Antibody Fv variants against a Methylobacterium DUF1496 domain-containing protein

The target was a DUF1496 domain-containing protein from Methylobacterium: MRLALPLLAALTVAALSRPAGAETIVNERFGCHTQEVTDRLFKLVMAGEEEAFGQLLKVSLASGECRSWKLGEEVRLENRTMTYGCIALKDSQDRCYWTPLSAIEKAN

The starting Fv, numbered sequentially along each chain, was: VH: QVQLVQSGAEVKKPGSSVKVSCKASGYTSPNDLISWVRQAPGQGLEYLGIISPEDGDANYNEKFKGRVTITADKSTSTAYMELSSLRSEDTAVYYCARAFKVMNAIVYNFGVWGQGTMVTVSS VL: DVVMTQSPLSLPVTLGQPASISCRSSQSILQGDPDHFFYWFQQRPGQSPRRLIYEASNRASGVPDRFSGSGSGTDFTLKISRVEAEDVGVYYCMQGHGDLATFGQGTKLEIK

In silico complex, binder last:
Amino acid sequence: MRLALPLLAALTVAALSRPAGAETIVNERFGCHTQEVTDRLFKLVMAGEEEAFGQLLKVSLASGECRSWKLGEEVRLENRTMTYGCIALKDSQDRCYWTPLSAIEKAN
Amino acid sequence: QVQLVQSGAEVKKPGSSVKVSCKASGYTSPNDLISWVRQAPGQGLEYLGIISPEDGDANYNEKFKGRVTITADKSTSTAYMELSSLRSEDTAVYYCARAFKVMNAIVYNFGVWGQGTMVTVSS
Amino acid sequence: DVVMTQSPLSLPVTLGQPASISCRSSQSILQGDPDHFFYWFQQRPGQSPRRLIYEASNRASGVPDRFSGSGSGTDFTLKISRVEAEDVGVYYCMQGHGDLATFGQGTKLEIK
């Protein structure tokens, strides 16, 4: 009869080496509950539309649609695209904020 | 409508220093940044550094760290660039340009430029 | 440090003909971060630089529609569909990320 020892070793090595969803803010950014609002804010500032940017950001911060992130805050990552991650404070029940992935990814 | 107006041309001797001013007029905000860029005659553009006039935080191109000092006066909306230990290769037009701070990220949109200040270093 | 390399450095063009300027970055631009900035600037003789294109492909206010930008990653292109006399000058690409902005060497456009 054959012994199945190799199968057990292969399964244990591959599955358990990565923490999931836990991240730390490494670059200060803002994020918004609605990805389109986050994207619009960044596009306004890149275009130099300062008055429109300031107005949208002010309203969005006041309403709680957007928030700023501080260095070292511990967050959970709930979902992502190629550009944004939807993150929230690790211990909160808040809806996540679509934030540029650079907020939690180290610069190269 | 923001405008950046710079101080006048300067002629300096090697070993001395120069201080160029850049005054913002029109609408300004706490997120405004003023950057400094130079251009030697017949050469390209070279970034020197940037400052937030609101909080006085300056960042420098490492190539110039130790010789360039960037400061600002929030009450007059004016930024200053001082370059010390001048050499002939520091002869250039010095520009200020407006950038923007979003949280702690610098947006180098450079949509508004000053008219330039010629600094000539000669013996 | 990011190095921006333009080609060609000198570009003589016949009036009314198209022109194309390439810029290559030594590092990929915009990898999951929308604030890694790529721009094109124009500097006419005797003038300060003027922003033409922001975020690689968007024309700045007041820039004629004969100017267009394209590209991503490491390779970017500025095109002028029909060169006019007022387009004479030097064109610079630029990237900005973190604490540093880096310009290409410039491309001098002349009418031949």

All structures and binding outcomes described here were computed, not measured.

The first variant had leucine in place of heavy-chain Ala105, and its predicted binding was, in short, far better. Alanine at this CDR-H3 position had only grazed target Arg29, whereas leucine packed against it, probably because a longer nonpolar side chain could reach the arginine's aliphatic stem. Heavy-chain Asn104 shifted its hydrogen bond to the backbone of target Glu28 and also bonded to Arg29. Light-chain Leu30 met target Met82, while light-chain Asp33 lost its hydrogen bond to target Ser102. This variant became the running best.

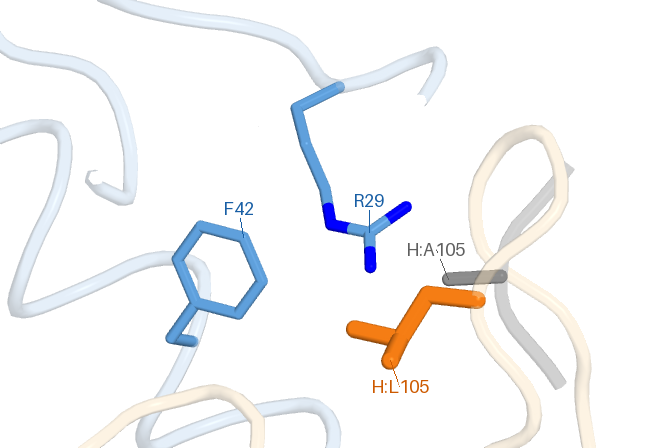
Leucine (orange) in place of heavy-chain Ala105 (gray), with target Arg29 and Phe42 (blue). The close-ups each come from a single predicted structure, whose polar contacts are dashed; a bond that most other predictions lack is treated as absent in the text.

For the variant with phenylalanine in place of light-chain Ala60, predicted affinity rose relative to the running best. The alanine, in CDR-L2, had made no lasting contact, but the ring rested against Ala47 in a target helix. Covering this small nonpolar side chain plausibly extended the hydrophobic interface. The replacement was carried forward.

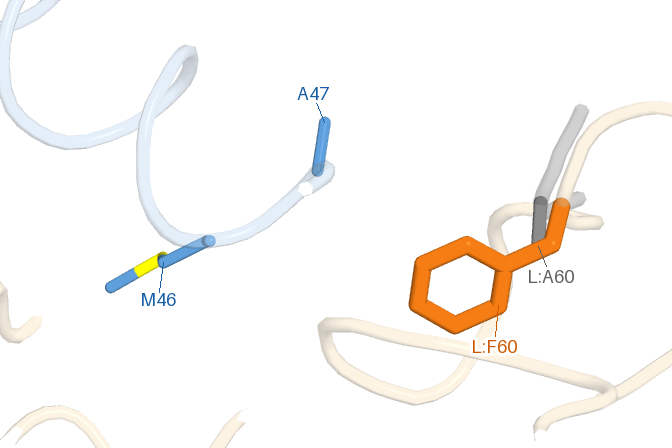
Phenylalanine in place of light-chain Ala60, with target Met46 and Ala47.

Aspartate in place of heavy-chain Asn104, together with glutamine in place of light-chain Phe37, had a beneficial effect on modelled affinity. Like the asparagine, the aspartate lay against target Glu28, and it hydrogen-bonded to that residue's backbone despite their like charges. The glutamine, in CDR-L1, retained the ring's contact with target Met46. That methionine also gained packing from heavy-chain Val107 and a bond to its backbone from heavy-chain Asn109, while losing one from light-chain Tyr39. Heavy-chain Asn109 released target Glu50, and light-chain Asp35 settled against target Ser102. Neither replacement could be credited alone, and both entered the running best.

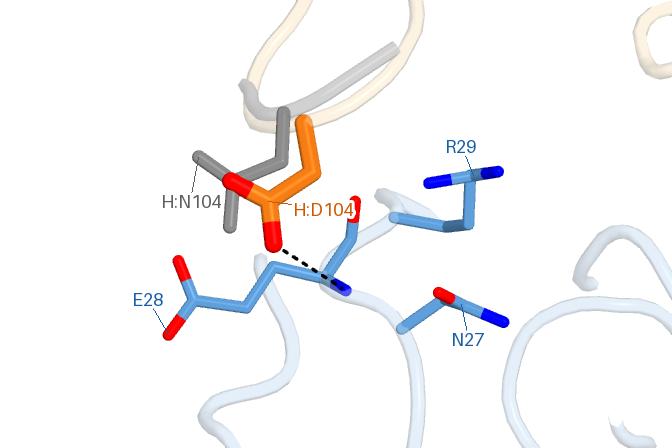
Aspartate in place of heavy-chain Asn104, with target Asn27, Glu28 and Arg29.

Threonine in place of light-chain Tyr54 was, in a word, neutral for predicted binding. The framework tyrosine had covered target Met46 and Ala47, which the shorter threonine hardly reached. The contacts did not explain why this loss was tolerated. Tyrosine was retained.

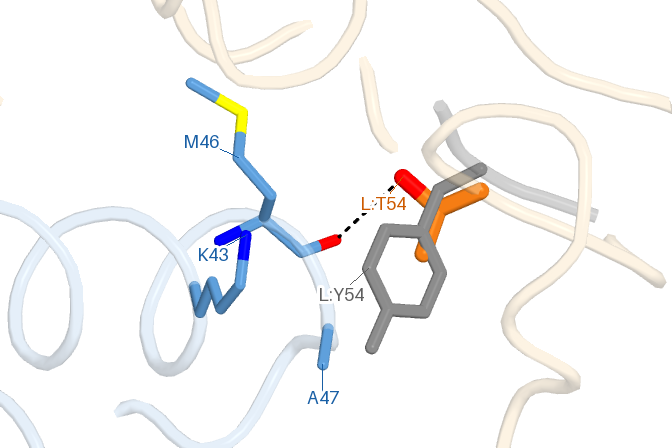
Threonine in place of light-chain Tyr54, with target Lys43, Met46 and Ala47.

With arginine in place of heavy-chain Asp104, computed affinity stayed about level with the running best. Arginine still leaned on target Glu28, but the backbone hydrogen bonds and the close pairing of negative charges were both gone. Relief of repulsion may have offset the lost bonds. Aspartate was kept.

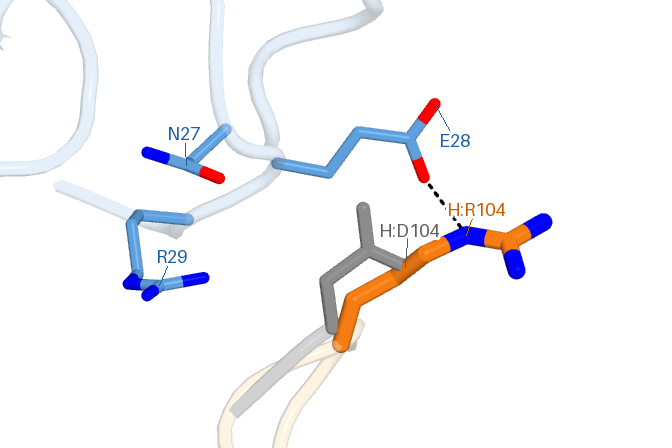
Arginine in place of heavy-chain Asp104, with target Asn27, Glu28 and Arg29.

Phenylalanine in place of light-chain Gly32, with asparagine in place of light-chain His97, had no clear effect on expected affinity. Despite its bulk, the ring in CDR-L1 only brushed target Thr83 and Tyr84, as glycine had. In CDR-L3, asparagine kept little of the histidine's packing against target Asn108. Neither replacement was adopted.

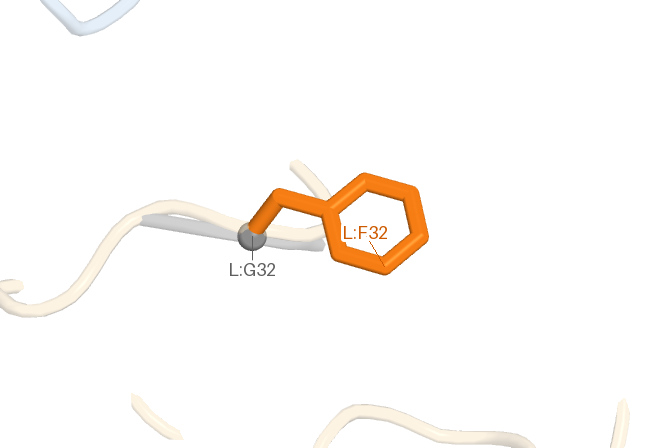
Phenylalanine in place of light-chain Gly32, with no target residue near enough to draw.

Asparagine in place of heavy-chain Leu105, combined with leucine in place of light-chain His97, gave a prediction best summed up as worse. Heavy-chain Leu105 had packed against target Arg29 and Phe42 in the running best, whereas the polar asparagine reached only Arg29. Hydrogen bonds from heavy-chain Asp104 and Asn109 to the backbones of target Glu28 and Met46, respectively, also disappeared. The light-chain leucine preserved contact with target Asn108, so the heavy-chain replacement seemed the likelier cause, although this pair could not establish that. Both were set aside.

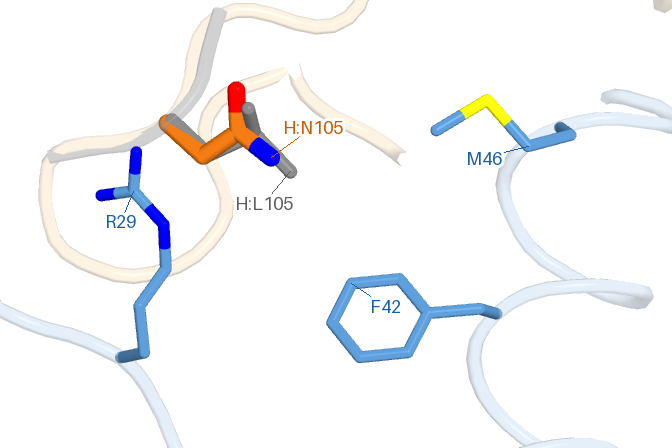
Asparagine in place of heavy-chain Leu105, with target Arg29, Phe42 and Met46.

For the variant with leucine in place of heavy-chain Met103 and phenylalanine in place of light-chain His97, predicted affinity held roughly steady. The leucine, in CDR-H3, kept the methionine's contacts with target Glu28, Arg29 and Ser68 and added Phe30. The phenylalanine reached target Ala107 as well as Asn108. The broader packing brought no evident advantage, and the running best stood.

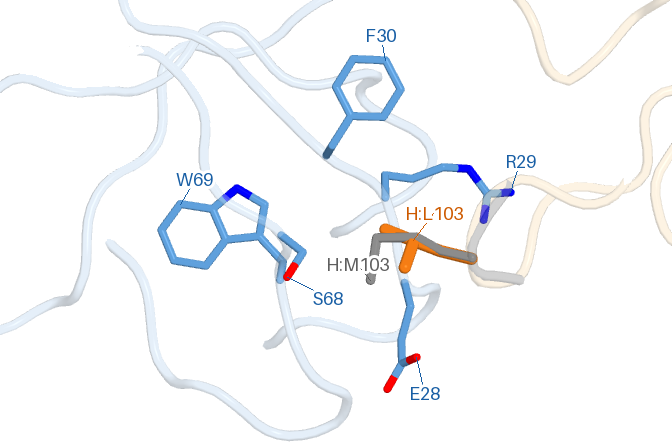
Leucine in place of heavy-chain Met103, with target Glu28, Arg29, Phe30, Ser68 and Trp69.

The effect of valine in place of heavy-chain Leu105 on modelled affinity was detrimental. Valine remained against target Arg29 but lost Phe42, and light-chain Asp35 no longer packed against target Ser102. Since valine is nonpolar but shorter than leucine, the position appeared to need reach as well as hydrophobicity, consistent with the alanine and asparagine results. Leucine stayed.

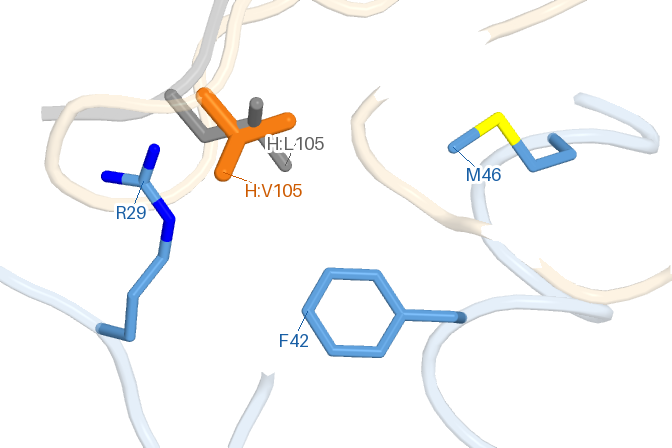
Valine in place of heavy-chain Leu105, with target Arg29, Phe42 and Met46.

For lysine in place of heavy-chain Phe100, the predicted verdict was neutral. The CDR-H3 ring had lain across target Val45, Glu50 and Phe53. Lysine gave up the hydrophobic partners but stayed against Glu50 and formed a salt bridge with it, perhaps a roughly even exchange of nonpolar burial for charge pairing. Phenylalanine was retained.

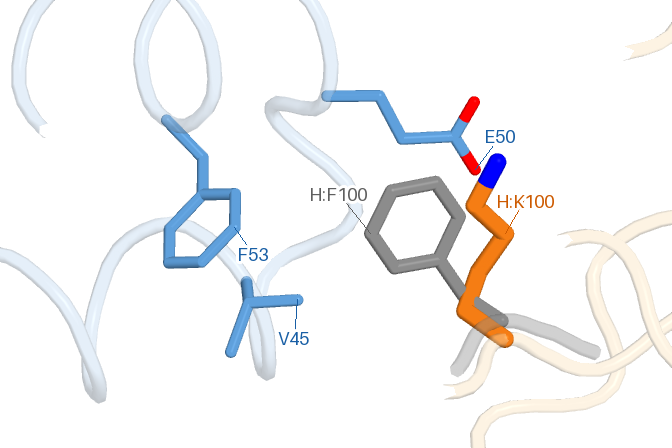
Lysine in place of heavy-chain Phe100, with target Val45, Glu50 and Phe53.

With tyrosine in place of light-chain Leu30, expected affinity remained near that of the running best. Either side chain at this CDR-L1 position sat against target loop residues Met82 and Thr83, suggesting that leucine already supplied the useful packing. The tyrosine was not carried forward.

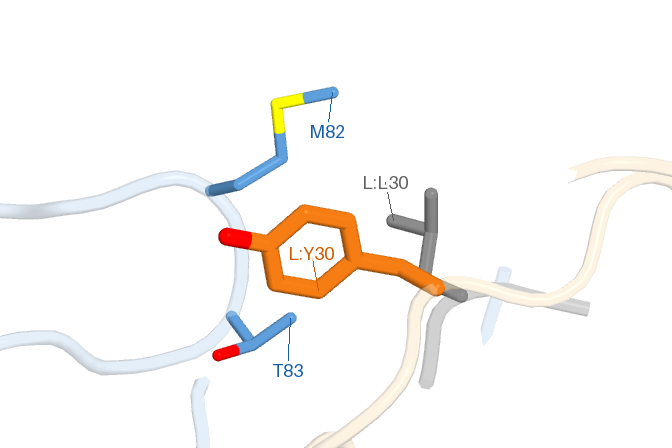
Tyrosine in place of light-chain Leu30, with target Met82 and Thr83.

Serine in place of light-chain Tyr39, with tyrosine in place of light-chain His97, had no appreciable effect on predicted affinity. Serine lost a marginal contact with target Met46, while the new tyrosine packed against target Ala107 and Asn108 and bonded to the latter's backbone. Heavy-chain Asn109 exchanged its hydrogen bonds to the backbones of target Val45 and Met46 for bonding to Glu50, and heavy-chain Asp32 no longer lay close to that glutamate. Gains and losses may have cancelled, and neither replacement was kept.

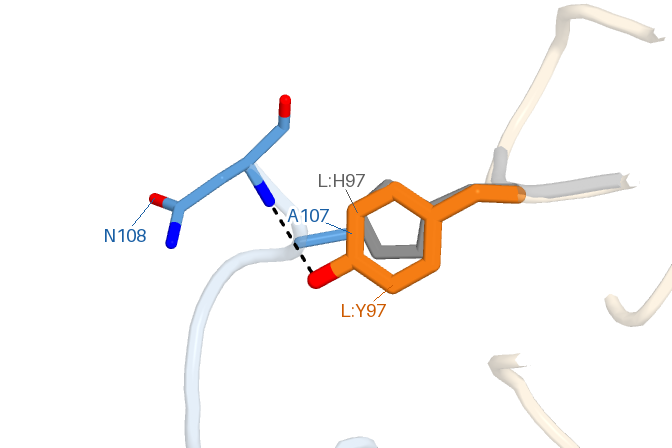
Tyrosine in place of light-chain His97, with target Ala107 and Asn108.

Leucine in place of light-chain Gly32, paired with asparagine in place of light-chain His97, could be summed up as neutral for computed binding. Where glycine had only skimmed the target, the leucine's backbone hydrogen-bonded to target Thr83, but its side chain found no packing partner. The asparagine lost the histidine's hold on target Asn108. The running best was unchanged.

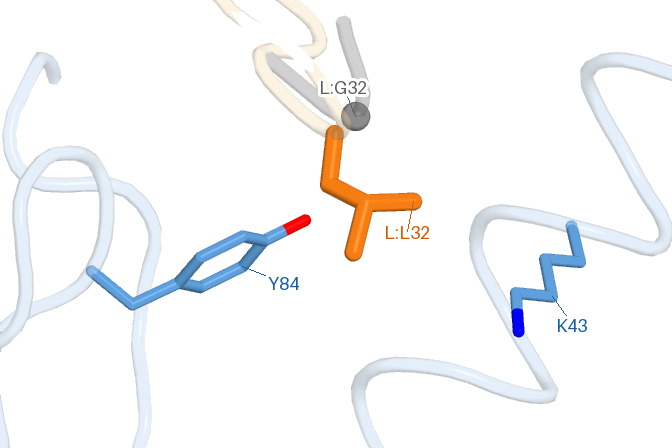
Leucine in place of light-chain Gly32, with target Lys43 and Tyr84.

For the variant with only leucine in place of light-chain His97, predicted affinity stayed about level. Contact with target Asn108 became slight, and heavy-chain Asn109 lost its bond to the backbone of target Met46. This tolerance pointed to asparagine at heavy-chain position 105 as the main source of the earlier paired decline. Histidine was retained.

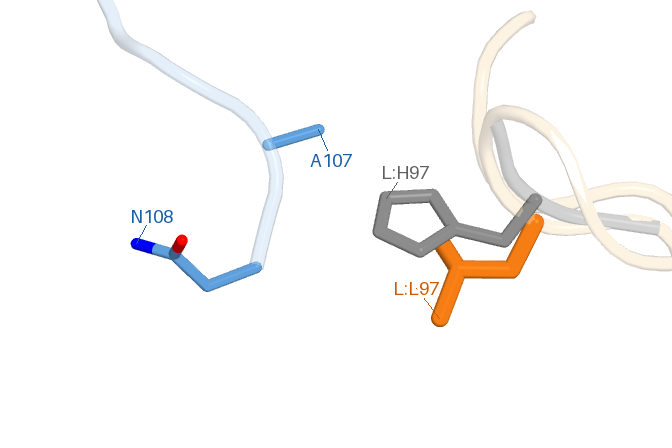
Leucine in place of light-chain His97, with target Ala107 and Asn108.

From threonine in place of heavy-chain Pro30, essentially no effect on affinity was expected. Neither residue at this CDR-H1 position made persistent contact with the target, so the added hydroxyl apparently had no partner there. Proline was kept.

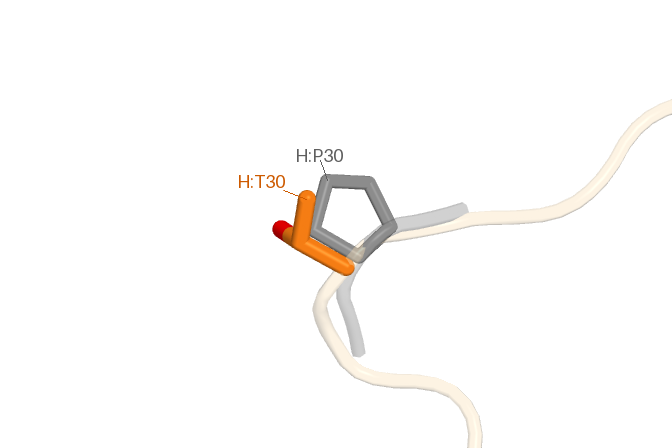
Threonine in place of heavy-chain Pro30, with no target residue near enough to draw.

Arginine in place of heavy-chain Lys101, with serine in place of heavy-chain Asp104, was in sum neutral for predicted binding. Neither basic residue engaged the target steadily. Serine preserved the hydrogen bonds to the backbone of target Glu28, removed the like-charge pairing and bonded to target Arg29, but no longer packed against Glu28, which may have balanced those gains. Neither replacement was adopted.

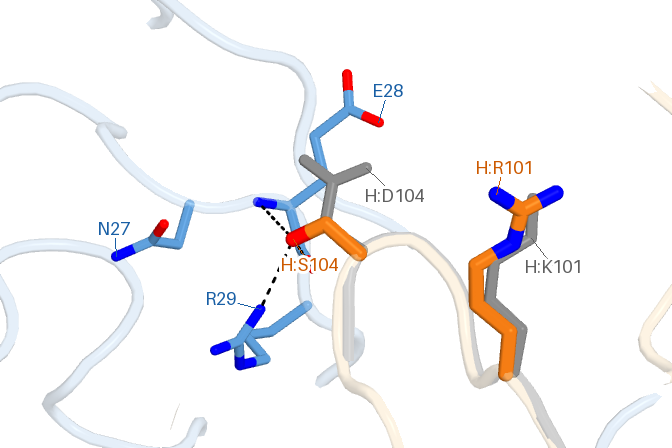
Serine in place of heavy-chain Asp104 and arginine in place of heavy-chain Lys101, with target Asn27, Glu28 and Arg29.

The best design overall was the third variant, which carried heavy-chain Asp104 and Leu105 and light-chain Gln37 and Phe60. It was predicted to bind far better than the start, and its interface was modelled with confidence. Its sequence was: VH: QVQLVQSGAEVKKPGSSVKVSCKASGYTSPNDLISWVRQAPGQGLEYLGIISPEDGDANYNEKFKGRVTITADKSTSTAYMELSSLRSEDTAVYYCARAFKVMDLIVYNFGVWGQGTMVTVSS VL: DVVMTQSPLSLPVTLGQPASISCRSSQSILQGDPDHQFYWFQQRPGQSPRRLIYEASNRFSGVPDRFSGSGSGTDFTLKISRVEAEDVGVYYCMQGHGDLATFGQGTKLEIK

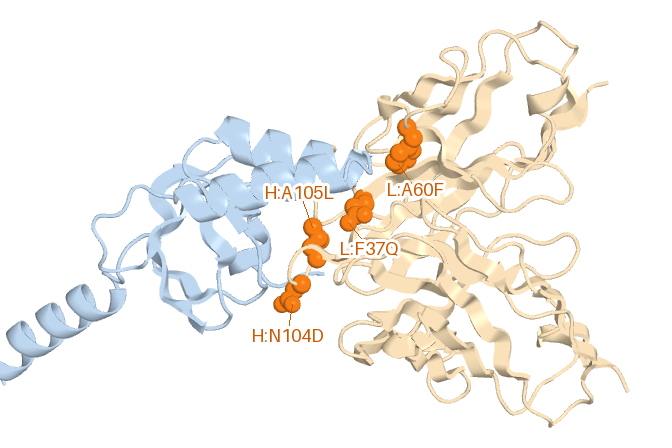
The final complex, with the target pale blue, the binder pale orange and side chains that differ from the start as orange spheres.

Overall, the predictions favored nonpolar coverage of the target's helical surface at Phe42, Val45, Met46 and Ala47, together with a grip on its loop at Glu28 and Arg29. The clearest preferences were for leucine at heavy-chain position 105, long enough to span target Arg29 and Phe42, and for a large hydrophobic side chain, phenylalanine, at light-chain position 60 over target Ala47. Heavy-chain Asp104 and light-chain Gln37 were favored as a pair, although other polar residues served about equally at position 104.

The modelled interface also drew on heavy-chain Val102 and Val107 and light-chain Pro34 for packing, and on salt bridges from heavy-chain Arg98, light-chain Asp35 and light-chain Glu55 to target Glu50, Arg29 and Lys43, respectively. These positions were not varied, so their importance was inferred from contacts alone. Extra bulk at light-chain positions 30, 32 and 97 offered no clear predicted gain, while heavy-chain position 100 tolerated lysine and light-chain position 54 tolerated threonine. What the predictions argued against was a shorter or polar side chain at heavy-chain position 105.